# Designing a minibinder against bacteriophage Gp15

A methionine in a loop, followed closely by a phenylalanine in a helix, marks this site on the bacteriophage Gp15 protein from Succiniclasticum. Other hydrophobic side chains lie around the pair, bordered by glutamines and charged residues.

Target sequence: MVDAKKIEFEFKKYMDMYKSDPELGRLMQQMTFQELFNEKFMKENSKFTSMDDMLFKSDFGLTNPLEIEKVNQEKWNAFIAKNTECETWHQFGKLAMIEWMKTVIDLWAKVKEKRAQDAKEARKAEKKSRK

Starting minibinder, 87 residues: MSRFDEYLDRLQALAENAENGVDADKLFEVLDEVVAEIVDDPEGQQQFRSEIVDPLLENPPKVDPYFGFKVILMVRYKIKLVKRRRQ

This is the structural model for those sequences.
Amino acid sequence: MVDAKKIEFEFKKYMDMYKSDPELGRLMQQMTFQELFNEKFMKENSKFTSMDDMLFKSDFGLTNPLEIEKVNQEKWNAFIAKNTECETWHQFGKLAMIEWMKTVIDLWAKVKEKRAQDAKEARKAEKKSRK
Amino acid sequence: MSRFDEYLDRLQALAENAENGVDADKLFEVLDEVVAEIVDDPEGQQQFRSEIVDPLLENPPKVDPYFGFKVILMVRYKIKLVKRRRQ
Repeated sequence: MVDAKKIEFEFKKYMDMYKSDPELGRLMQQMTFQELFNEKFMKENSKFTSMDDMLFKSDFGLTNPLEIEKVNQEKWNAFIAKNTECETWHQFGKLAMIEWMKTVIDLWAKVKEKRAQDAKEARKAEKKSRK
Repeated sequence: MSRFDEYLDRLQALAENAENGVDADKLFEVLDEVVAEIVDDPEGQQQFRSEIVDPLLENPPKVDPYFGFKVILMVRYKIKLVKRRRQ
């Protein structure tokens, strides 16, 4: 069972962070269907091993994720509810986006930490060369 | 008025009229036009981000606050398809 209130709170939190940092926004716009609905996420949050596995097992004749928009959404949501802890495709998509945003934020924090350390070492090396 | 402003207006209208789901055929028509313009143009891909995606994320449609992210995913996927068909 998924906590709908937690999903909404987390989604809003990460959306606000995305808006506050242009470089973070740029990184998050690099998402793809494969990265969003990656193997780890799908295995942890659904009965499927991948996005392609989900499309195949849905039996709607889907060959790519764009076609989900063409399926009757009530039927698609019923399929999602049967095979995930979420009740709708929209909710499942938000959950995937939350996990992706966490990954991007963690990666970005590590990049900033490395930049700060590199700058500190460059300043230290500059001091030595002046002596 | 830039061409990207026109694309944004069309996308926003589609999302705002999507009480029972977006008209997928009309959506794909707009996205195909965007992709055709930007697939080989890195500057155009930057304009897509700043003039279409960012506004959709800053002022999300009420019926689908997720819409801006769906647009990102779909355009990136369509670019991949166009490039793959050329190979």

All structures and binding effects here were computed from models of the interface, and none was measured.

At the start, the binder's fourth helix made most of the contacts, running from Tyr66 beside target His90 to Lys78 beside target Leu66. Its second helix approached target Leu66, Glu69 and Lys70, and its third met target Gln29. Each mutant was made from the best design so far and compared with it.

## M74L

M74L was predicted to be very harmful. Binder Met74, in the fourth helix, had rested against target Leu66 and Glu69, and with leucine the complex could not be modelled reliably. Both side chains are hydrophobic, but leucine is shorter and branched, so the position may need methionine's reach and flexibility.

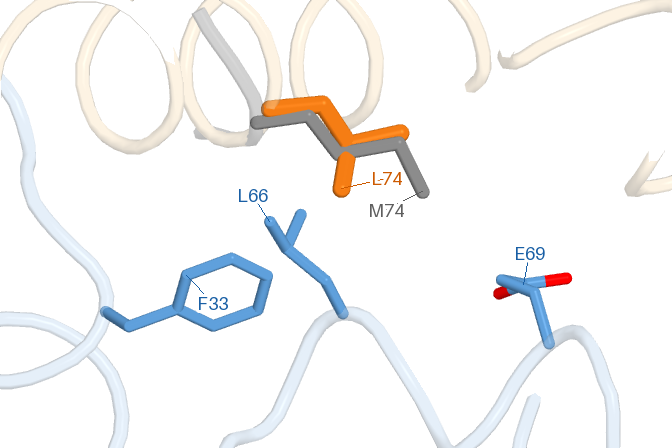
M74L near target Phe33, Leu66 and Glu69, with the old side chain gray, the new one orange and target residues blue. Here and below, any dashes link polar atoms that lie close in one sampled model; the description keeps to bonds found in a majority of the models.

## F69M

Replacing binder Phe69 with methionine was predicted to be harmful. Its ring, also on the fourth helix, had nestled among target Phe11, Met15, Met31 and Met97, whereas the mutant's placement was uncertain. Aromatic rings pair well with methionine sulfur, and a narrow, flexible chain probably filled this patch less well.

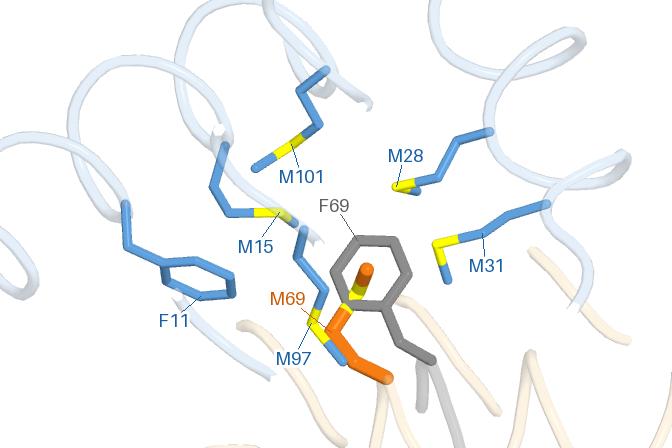
F69M among target Phe11, Met15, Met31 and Met97.

## A24N/Y66I/R76L/Y77A

Together, A24N/Y66I/R76L/Y77A were predicted to be very harmful, and no dependable complex emerged. Binder Ala24 had touched target Glu69 and Lys70, while Tyr66 met His90 and Met97. Binder Arg76 had hydrogen bonded to the target backbone, which a leucine side chain cannot do, and Tyr77 had covered Phe33 and Asn64 through Leu66, too broad a surface for alanine. Blame could not be assigned to any one change.

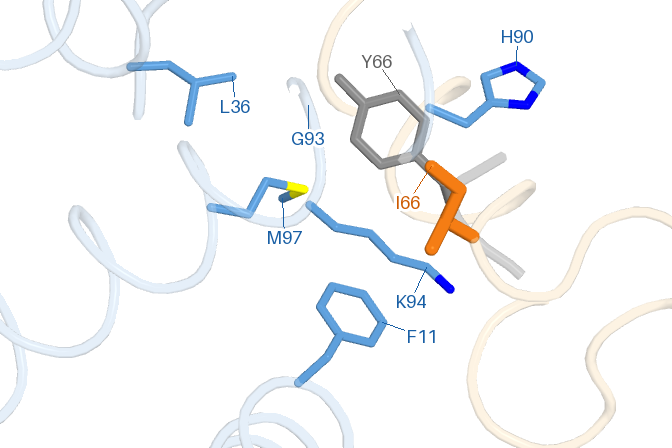
Y66I near target Phe11, His90, Lys94 and Met97.

## L73Y

The prediction for L73Y was that it would be very harmful. Binder Leu73 sat midway along the fourth helix against target Met31, Thr32, Phe33 and Leu36. With tyrosine, the binder had no trustworthy position on the target. A rigid ring with a polar tip may have been a poor match for this mostly nonpolar hollow.

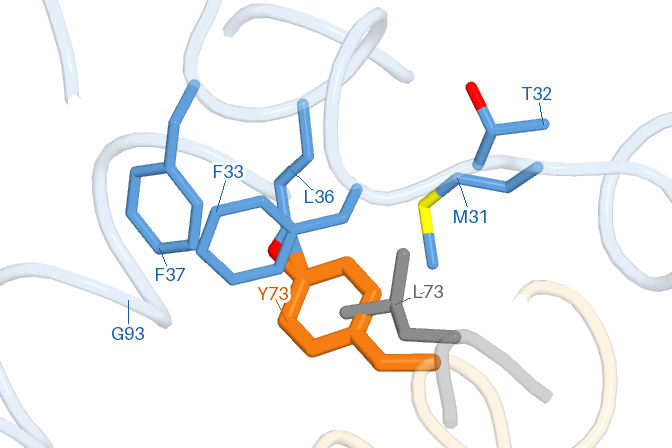
L73Y beside target Met31, Thr32, Phe33 and Leu36.

## Y77I

Y77I was predicted to be strongly harmful. One helical turn beyond Leu73, binder Tyr77 lay against target Phe33, Asn64, Pro65 and Leu66. The isoleucine mutant could not be placed with confidence, perhaps because a short, branched side chain cannot span that surface as a flat ring does.

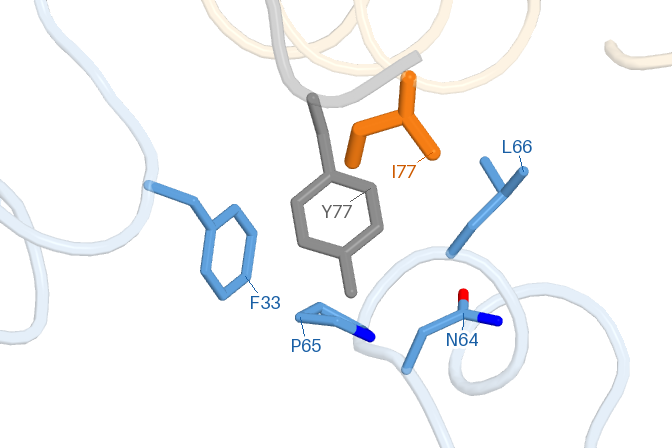
Y77I beside target Phe33, Asn64, Pro65 and Leu66.

## R76K

R76K was predicted to be helpful and was carried forward. From the fourth helix, binder Arg76 had leaned on target Gln30 and hydrogen bonded to the backbone of Gln30 and Met31. Lysine kept both interactions with Gln30. Either positive side chain can donate hydrogen bonds to a loop's exposed carbonyls, and the contacts did not explain why lysine did better.

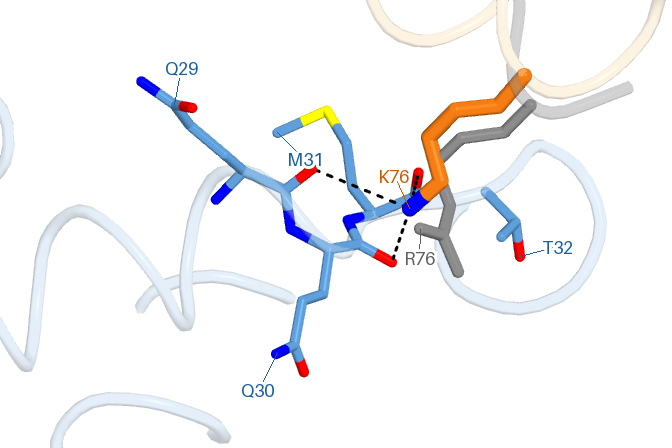
R76K beside the target loop residues Gln30, Met31 and Thr32.

## L73F

Phenylalanine in place of binder Leu73 was predicted to be very harmful. Leucine's fit against target Met31, Thr32, Phe33 and Leu36 gave way to an unreliable model. Since phenylalanine lacks tyrosine's hydroxyl and also fared badly, ring shape seemed a likelier problem than polarity.

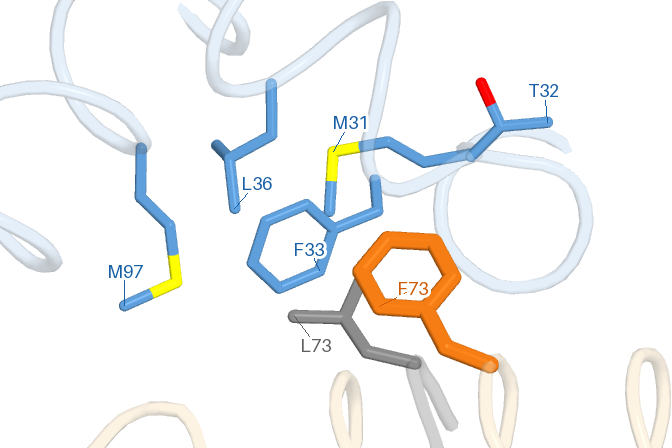
L73F beside target Met31, Thr32, Phe33 and Leu36.

## A24Q/R49A/I72T/Y77W

The combination A24Q/R49A/I72T/Y77W was predicted to be very harmful, leaving the binding arrangement unresolved. Binder Arg49 had grazed target Gln29 and Ile72 had rested on it, and both were shortened. Binder Ala24, next to target Glu69 and Lys70, grew larger, as did Tyr77, next to Phe33 and Pro65. Lost packing or crowding could each have contributed.

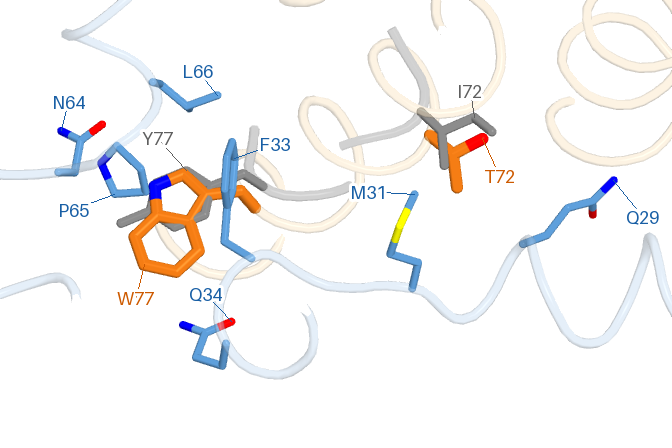
Y77W and I72T near target Gln29, Met31, Phe33, Pro65 and Leu66.

## P60Y

P60Y was predicted to be helpful and joined R76K in the best design so far. Binder Pro60, in the loop before the fourth helix, had made no lasting target contact, but tyrosine lay against target Lys12. Nearby, binder Asp64 gained a hydrogen bond to target His90 and a salt bridge with Lys94, though it also approached the like-charged Glu8. Binder Leu73 lost touch with target Leu36. The benefit may have come from the ring meeting lysine's hydrocarbon stem, or from the loop resettling without proline.

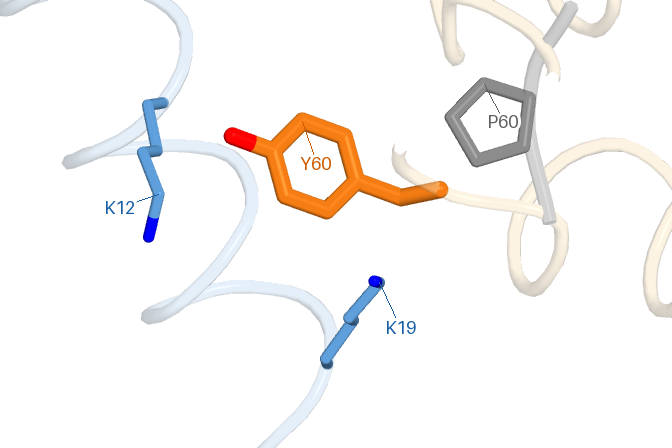
P60Y near target Lys12 and Lys19.

## N59K/Y66M

As a pair, N59K/Y66M were predicted to be helpful, and both were kept. Binder position 59, in the third helix, made no stable contact with either side chain. Binder Met66 touched the same target residues that Tyr66 had by then reached: Phe11, His90, Gly93, Lys94 and Met97. Binder Asp64 moved clear of target Glu8 and binder Lys70 settled against Glu69, while Ala24 lost target Lys70. Methionine may have moulded more easily to the surface, but its effect was not isolated.

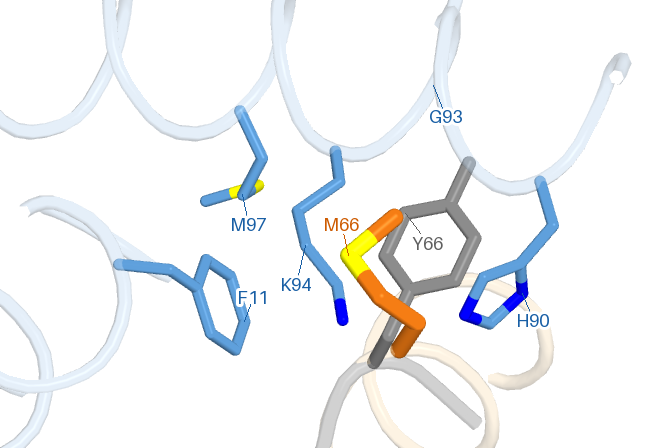
Y66M among target Phe11, His90, Gly93, Lys94 and Met97.

## Q12L/S50A/P55R/L56A

Q12L/S50A/P55R/L56A was predicted to be helpful and became the best design so far. None of these binder positions had held a contact before, and afterward only Ala50 brushed the target, at Tyr18 and Gln29.

The neighbors changed more. Binder Val53 reached target Tyr18, Leu57 reached Met15, and Ala24 regained Lys70. Binder Asp54 lost its hydrogen bond to target Gln29, and binder Lys70 and Met74 lost packing against Glu69. Apart from Q12L in the first helix, the mutations lay in the third, where removing a proline and adding alanines might have altered the helix's shape. No single mutation could be credited.

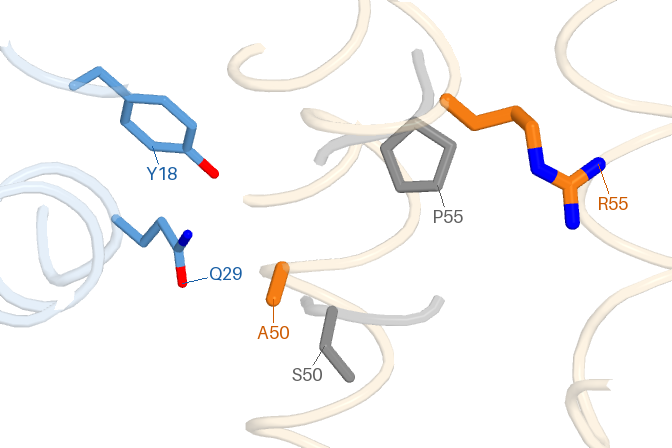
S50A and P55R near target Tyr18 and Gln29, with the old binder laid onto the new pose.

## A50H/K78V

A50H/K78V was predicted to be very harmful. Binder Ala50 had only skimmed target Tyr18 and Gln29, and Lys78 had lain against Leu66. The mutant gave no credible arrangement. Histidine might have crowded the third helix's approach, or valine, shorter than lysine and less suited to helices, might have weakened the fourth helix's contact.

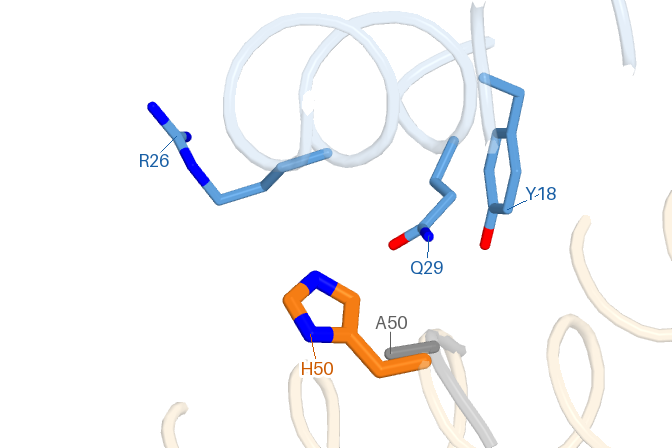
A50H near target Tyr18, Arg26 and Gln29, with the mutant laid onto the earlier design's pose.

## D54N/Y77F

D54N/Y77F was predicted to be harmless, but brought no clear gain and was not kept. Binder Asp54 now hydrogen bonded to target Tyr18, and asparagine did likewise. Binder Phe77 retained tyrosine's contacts with target Phe33, Asn64, Pro65 and Leu66, although Arg49 slipped off Gln29. The charge at 54 and the hydroxyl at 77 therefore seemed dispensable.

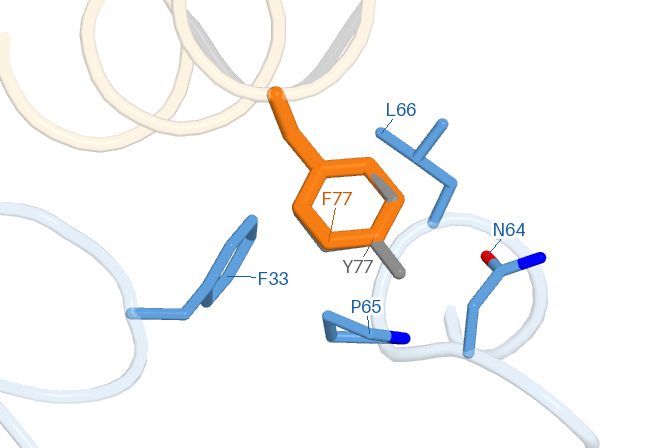
Y77F beside target Phe33, Asn64, Pro65 and Leu66.

## R49P

The R49P mutation was predicted to be harmless, leaving the best design so far unchanged. In the third helix, binder Arg49's packing against target Gln29 gave way to a backbone hydrogen bond with that residue. Binder Ala24 lost target Glu69, and Lys76 lost its bond to the Gln30 backbone. The gain and losses may have roughly cancelled.

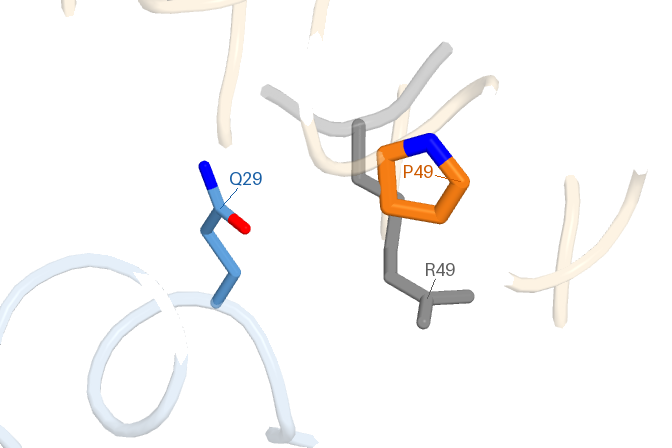
R49P beside target Gln29.

## V53Y/L73W

In combination, V53Y/L73W were predicted to be harmful. Binder Val53 had touched target Tyr18, whereas tyrosine met Gly25, Met28 and Gln29. Binder Trp73 kept target Phe33 but exchanged Met31, Thr32 and Leu36 for Pro65 and Leu66. Binder Leu57 lost target Met15 and Tyr18, and Ala24 lost Lys70.

New contacts, including binder Arg49 with the target's Gln29 backbone and Phe69 with Met28, apparently did not compensate. Tryptophan seemed to find room outside leucine's hollow, although its effect could not be separated from that of V53Y.

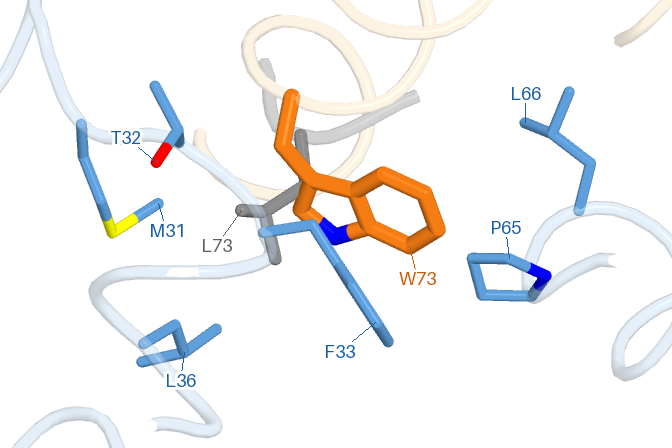
L73W near target Met31, Phe33, Leu36, Pro65 and Leu66.

## L73T/M74G/Y77E/L81I

L73T/M74G/Y77E/L81I was predicted to be very harmful, and the binder could not be positioned reliably. Binder Leu73 had contacted target Met31 through Phe33 and Leu36, while Met74, Tyr77 and, faintly, Leu81 had met Leu66. Threonine and glycine removed nonpolar bulk, glycine tends to loosen helices, and glutamate introduced charge beside a hydrophobic surface. These changes probably undermined the fourth helix's binding face together.

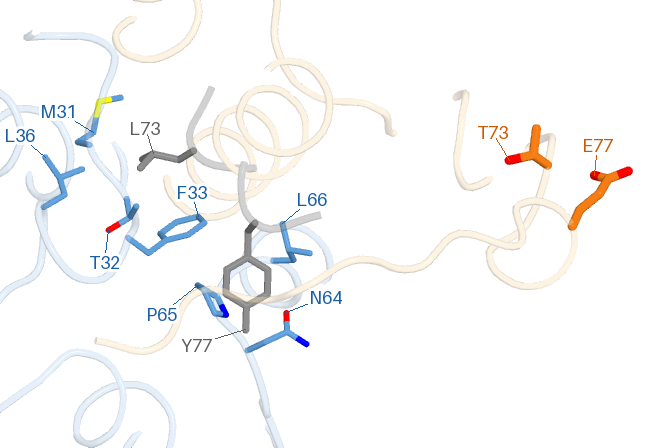
L73T and Y77E near target Met31, Phe33, Leu36 and Leu66, with the mutant laid onto the earlier design's pose.

## The final design

The best design overall carried Q12L/S50A/P55R/L56A/N59K/P60Y/Y66M/R76K. It was predicted to bind far better than the start, with a confidently modelled interface.

Final sequence: MSRFDEYLDRLLALAENAENGVDADKLFEVLDEVVAEIVDDPEGQQQFRAEIVDRALEKYPKVDPMFGFKVILMVKYKIKLVKRRRQ

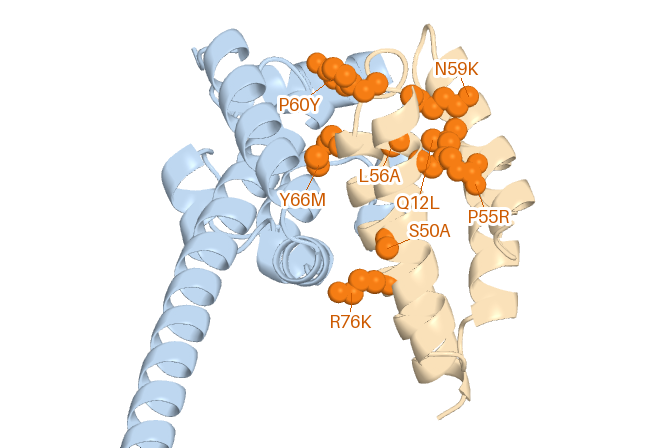
The final complex, with the target pale blue, the binder pale orange and side chains that differ from the start as orange spheres.

## What this target wants from a binder

The predictions favor a hydrophobic face on the binder's fourth helix, with specific shapes: phenylalanine at 69 for the target's methionine-rich patch, leucine at 73 against Met31 through Phe33 and Leu36, methionine at 74 against Leu66, and tyrosine or phenylalanine at 77 beside Phe33 and Pro65.

Around that core, they favor binder Lys76 for the target's loop backbone and accommodate Met66 near His90 and Met97. In the final model, binder Asp64 paired with target His90 and Lys94, and binder Lys70 with Glu69. Binder Val53, Leu57 and a hydrogen-bonding residue at 54 engaged target Tyr18. Tyrosine was favored over proline at 60, although its Lys12 contact did not persist.

The predictions argue against rings at 73, isoleucine at 77, and even the mild-looking M74L and F69M. They favor preserving that core while exploring the neighboring loop and third helix.